# Editing a nanobody against a *Micromonospora pisi* enzyme

The target is a catechol 2,3-dioxygenase-like enzyme of the lactoylglutathione lyase family, possibly a single domain of it.

Target sequence: MTTRLHHLAITATDLAKSAPGYDAILGVLGYRRHITTDAICTWNGREPEILLYPAEGDDRTPHQHGRPGWQHSAFTVADRATVHAAHEAAVDSGWTVVHPPKEYNYTPGYFAVFVEDLDGVRLEIAHIPATGK

Starting nanobody: QVQLAESGGGLVQAGGSLRLSCAASGRTFTIIIMGWFRQAPGKERDFVAGIGRRTGYTYYADSVKGRFTITRDNYKNTLYLQMDSLKPEDTAVYYCKGLFRSVSTGTVFDVWGQGTLVTVSS

The site spans two helical stretches of the target. On one, the binder's CDR1 and CDR2 meet H84, A85, H87, E88, V91 and D92. On the other, CDR3 meets P20, A24, G27 and V28. Numbering is sequential along each chain, not by an antibody scheme.

All structures and binding effects here are computed, and none has been measured. Each round edits the reference, the best design so far.

## Round 1

The edit is V to S at position 108 in CDR3, where valine packs against the target's G27. The variant is predicted to bind far more weakly, and no reliable pose emerges. Serine probably covers this glycine surface less well than a nonpolar side chain does. V108 stays.

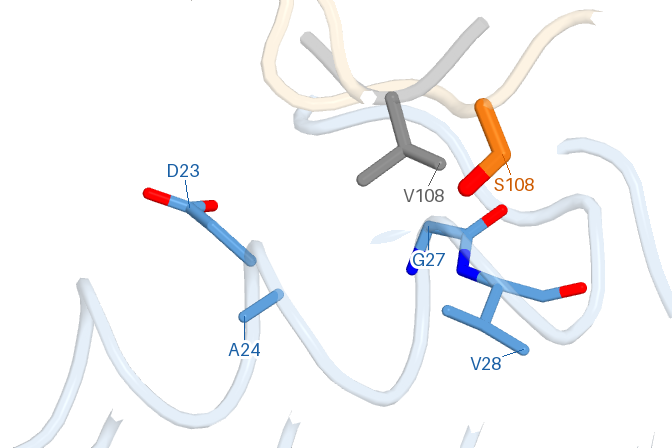
V to S at position 108 near the target's D23, A24, G27 and V28, with the old side chain gray, the new one orange and target residues blue. Here and below, any dashes link polar atoms that lie close in one sampled model; only those that persist from model to model count as bonds in the text.

## Round 2

Y57 in CDR2 rests on the target's H84, and the edit is Y to M. The predicted effect is positive, so M57 enters the reference.

Methionine only grazes the target's H87 and E88, but its neighbors rearrange. The binder's Y59 gains a hydrogen bond to E88, I32 moves from A85 to E88, and F47 reaches A81. Meanwhile I33 loses H84, and R53 loses a backbone hydrogen bond to E88. A slimmer, flexible side chain may let the surrounding residues settle better.

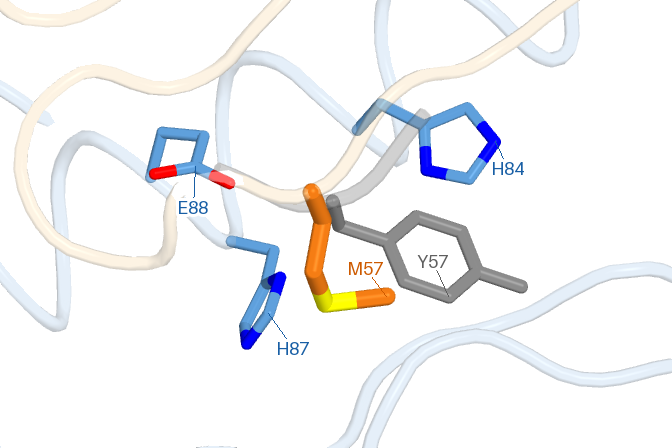
Y to M at position 57, with the target's H84, H87 and E88.

## Round 3

The edit is V to S at position 103, a CDR3 residue with no lasting target contact. Predicted binding is essentially unchanged. Serine makes no consistent contact either, which probably explains the indifference. V103 is kept.

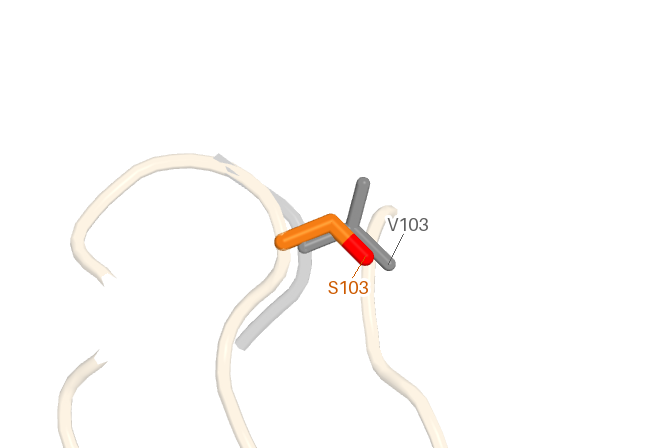
V to S at position 103, with no target residue close enough to show.

## Round 4

Y59 in CDR2 packs on the target's H84 and hydrogen bonds to E88. Changing Y to T gives a much poorer predicted binder, with no dependable pose. Threonine retains a hydroxyl, but its short, branched side chain probably cannot place it near a partner. The reference keeps Y59.

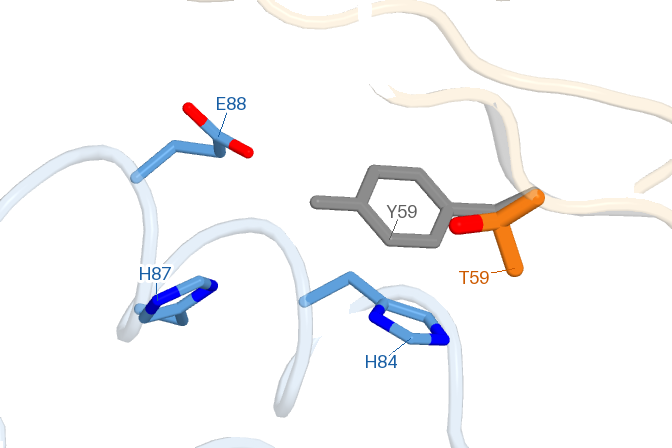
Y to T at position 59, overlaid on the reference pose with the target's H84, H87 and E88.

## Round 5

The edit is R to L at position 101 in CDR3. In the current reference, this arginine forms a salt bridge with the target's D92 and a hydrogen bond to S93. The variant is predicted to bind worse and is set aside.

Leucine packs on the target's A24 instead. The binder's I32, I33 and R54 gain contacts, while F47 loses A81. These gains apparently do not make up for arginine's polar interactions.

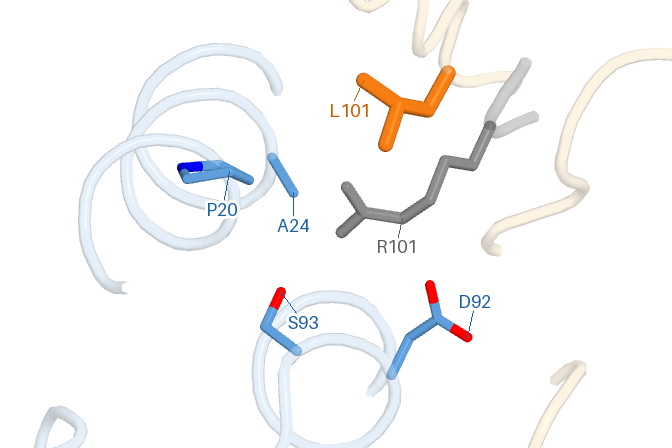
R to L at position 101, with the target's P20, A24, D92 and S93.

## Round 6

Next comes Y to D at position 59, replacing the tyrosine that touches the target's H84 and E88. This edit is predicted to stabilize the complex and is carried forward.

The pose shifts, and D59 forms a salt bridge with the target's R80 while both packing on and hydrogen bonding to H84. The binder's I32 returns to A85, I33 trades A85 and E88 for H84, and R53 recovers its backbone bond to E88. Aspartate is short, like threonine, so the likely advantage is its negative charge, which complements R80.

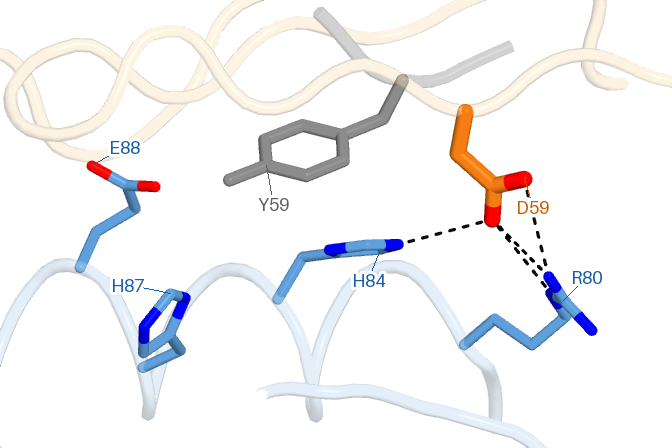
Y to D at position 59, with the target's R80, H84, H87 and E88.

## Round 7

The edit is R to G at position 53 in CDR2, where arginine makes a backbone hydrogen bond to the target's E88. The variant is predicted to bind more tightly and becomes the reference.

G53 only brushes E88, and the binder's T55 loses H87. In CDR3, however, L99 now packs on the target's V28, and R101 hydrogen bonds to the backbone of P20. Removing a bulky side chain and freeing the backbone may help the binder sit against both helices.

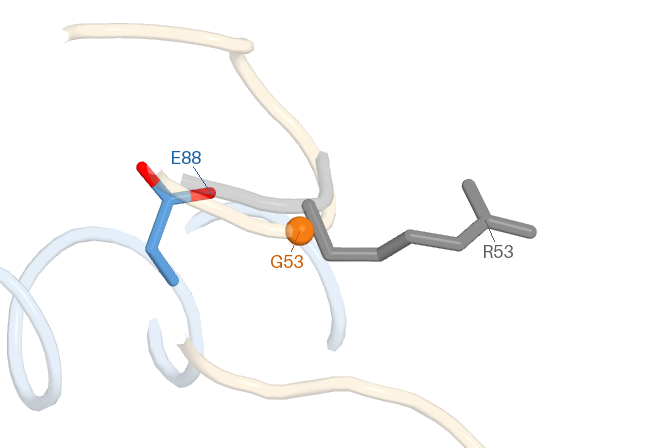
R to G at position 53, with the target's E88.

## Round 8

V to S at position 108 is now tried in the updated reference, where valine still packs on the target's G27. The predicted effect is negative. S108 holds no stable contact, and the binder also loses the L99 contact with V28 and the R101 bond to P20. Valine, which is retained, seems to help seat CDR3 as a whole.

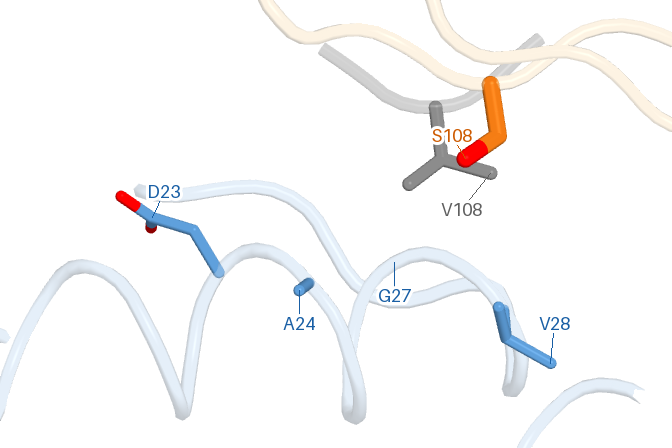
V to S at position 108, with the target's D23, A24, G27 and V28.

## Round 9

G52 in CDR2 lightly touches the target's E88, and the edit is G to D. The change is predicted to destabilize the complex severely, leaving no convincing pose. Aspartate probably crowds this spot and brings a negative charge too near E88. G52 remains.

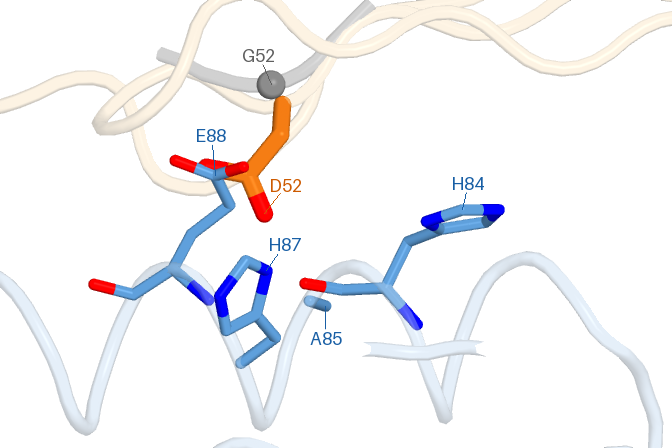
G to D at position 52, overlaid on the reference pose with the target's H84, A85, H87 and E88.

## Round 10

The edit is I to V at position 33 in CDR1, which packs on the target's H84 and A85. The variant is predicted to bind about as well, so I33 stays. The shorter valine keeps A85 but loses H84, while the binder's V108 picks up V28. These small packing changes may offset each other.

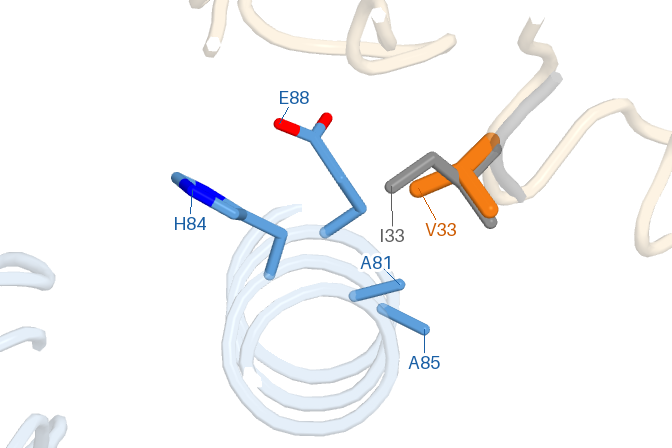
I to V at position 33, with the target's A81, H84, A85 and E88.

## Round 11

L99 in CDR3 lies against the target's V28. Changing L to I has a neutral predicted effect, and the reference stands. I99 gives up V28 and just skims A85, but the binder's V108 gains A24 and V28, and F47 gains A81. Neighboring nonpolar residues appear able to compensate.

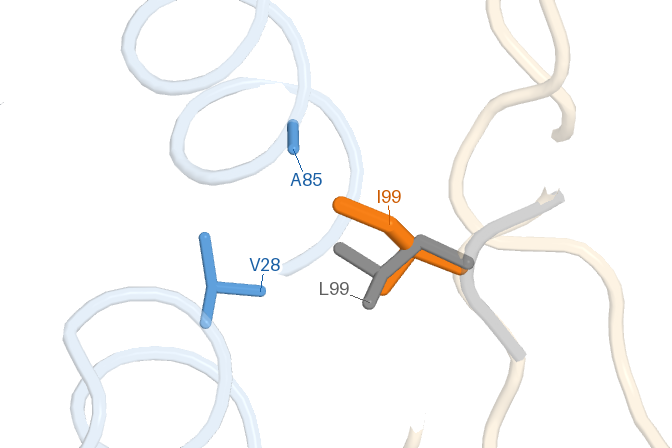
L to I at position 99, with the target's V28 and A85.

## Round 12

The edit is I to L at position 33, again altering the side chain on the target's H84 and A85. Predicted binding hardly moves, and the edit is not adopted. Leucine packs on A81 and H84, while the binder's G53 gains a backbone bond to E88 and L99 loses V28. This position seems to accept several aliphatic shapes.

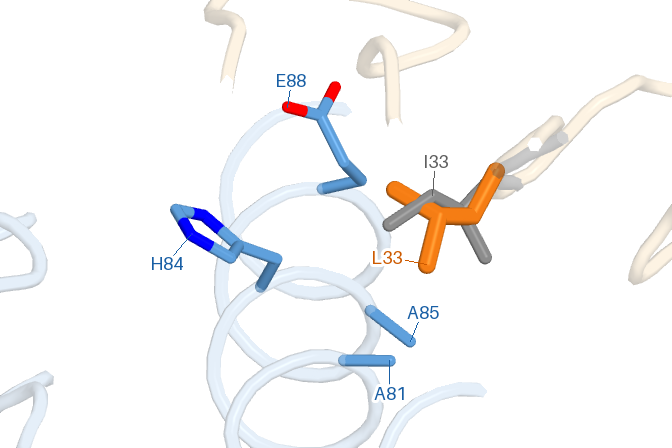
I to L at position 33, with the target's A81, H84, A85 and E88.

## Round 13

V108, still resting on the target's G27, is edited from V to H. The result is a poorer predicted binder, so valine is kept.

Histidine packs on the target's A24, G27 and V28 and hydrogen bonds to the backbone of A24. Yet the binder's I32 and L99 both lose V28, and R101 loses P20. The larger, polar ring may make its own contacts at its neighbors' expense.

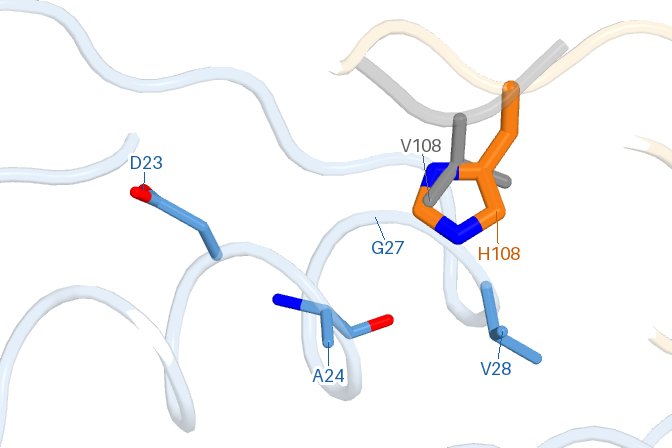
V to H at position 108, with the target's D23, A24, G27 and V28.

## Round 14

The edit is D to I at position 59, where aspartate pairs with the target's R80 and hydrogen bonds to H84. The variant is predicted to bind much worse, and no trustworthy pose is found. Isoleucine can supply neither interaction, and like threonine it branches near the backbone, which may fit poorly here. D59 stays.

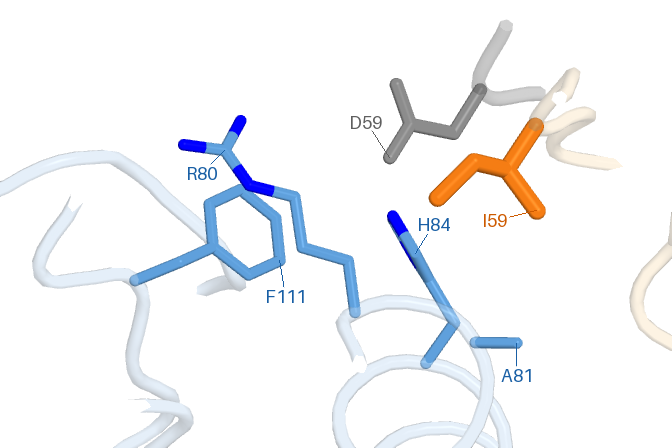
D to I at position 59, with the target's R80, A81, H84 and F111.

## Round 15

I33, packed on the target's H84 and A85, is edited from I to P. The predicted effect is strongly negative, with no well-defined pose, and the reference is unchanged. Since valine and leucine are tolerated, the likely cause is proline's constrained backbone and missing amide hydrogen, which could distort CDR1.

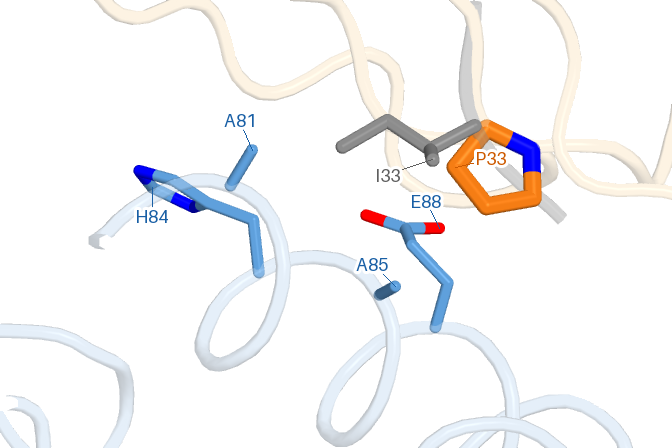
I to P at position 33, overlaid on the reference pose with the target's A81, H84, A85 and E88.

## The final design

The best design comes from round 7 and carries three CDR2 edits: Y to M at position 57, Y to D at position 59 and R to G at position 53. It is predicted to bind far better than the starting nanobody, with moderate confidence in the modelled interface.

Final sequence: QVQLAESGGGLVQAGGSLRLSCAASGRTFTIIIMGWFRQAPGKERDFVAGIGGRTGMTDYADSVKGRFTITRDNYKNTLYLQMDSLKPEDTAVYYCKGLFRSVSTGTVFDVWGQGTLVTVSS

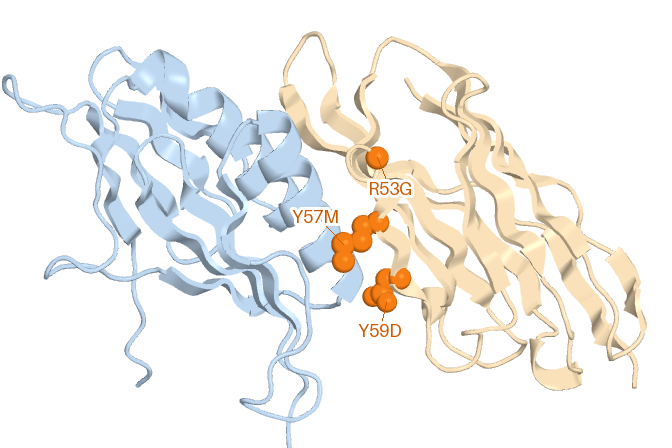
The final complex, with the target pale blue, the binder pale orange and the side chains that differ from the start as orange spheres.

## What this target wants from a binder

Along the target's R80 to D92 stretch, the predictions favor aspartate at binder position 59, facing R80 and H84. They prefer flexible methionine to tyrosine at 57, where it finally packs on the target's H84 and P101, and favor glycine at 52 and 53. The binder's R54 and T55, never edited, hydrogen bond to E88 and pack on V91, and R54 adds a salt bridge to D92.

Aliphatic side chains suit the nonpolar surface across the two helices. I32 touches the target's V28 and A85, position 33 accepts isoleucine, valine or leucine, and position 99 accepts leucine or isoleucine. The predictions also favor valine at 108, over the target's G27, and arginine at 101 for its polar contacts.

The models disfavor threonine or isoleucine at binder position 59, aspartate at 52, proline at 33, leucine at 101, and serine or histidine at 108. Above all, they favor side chains that let the binder rest on both helices at once.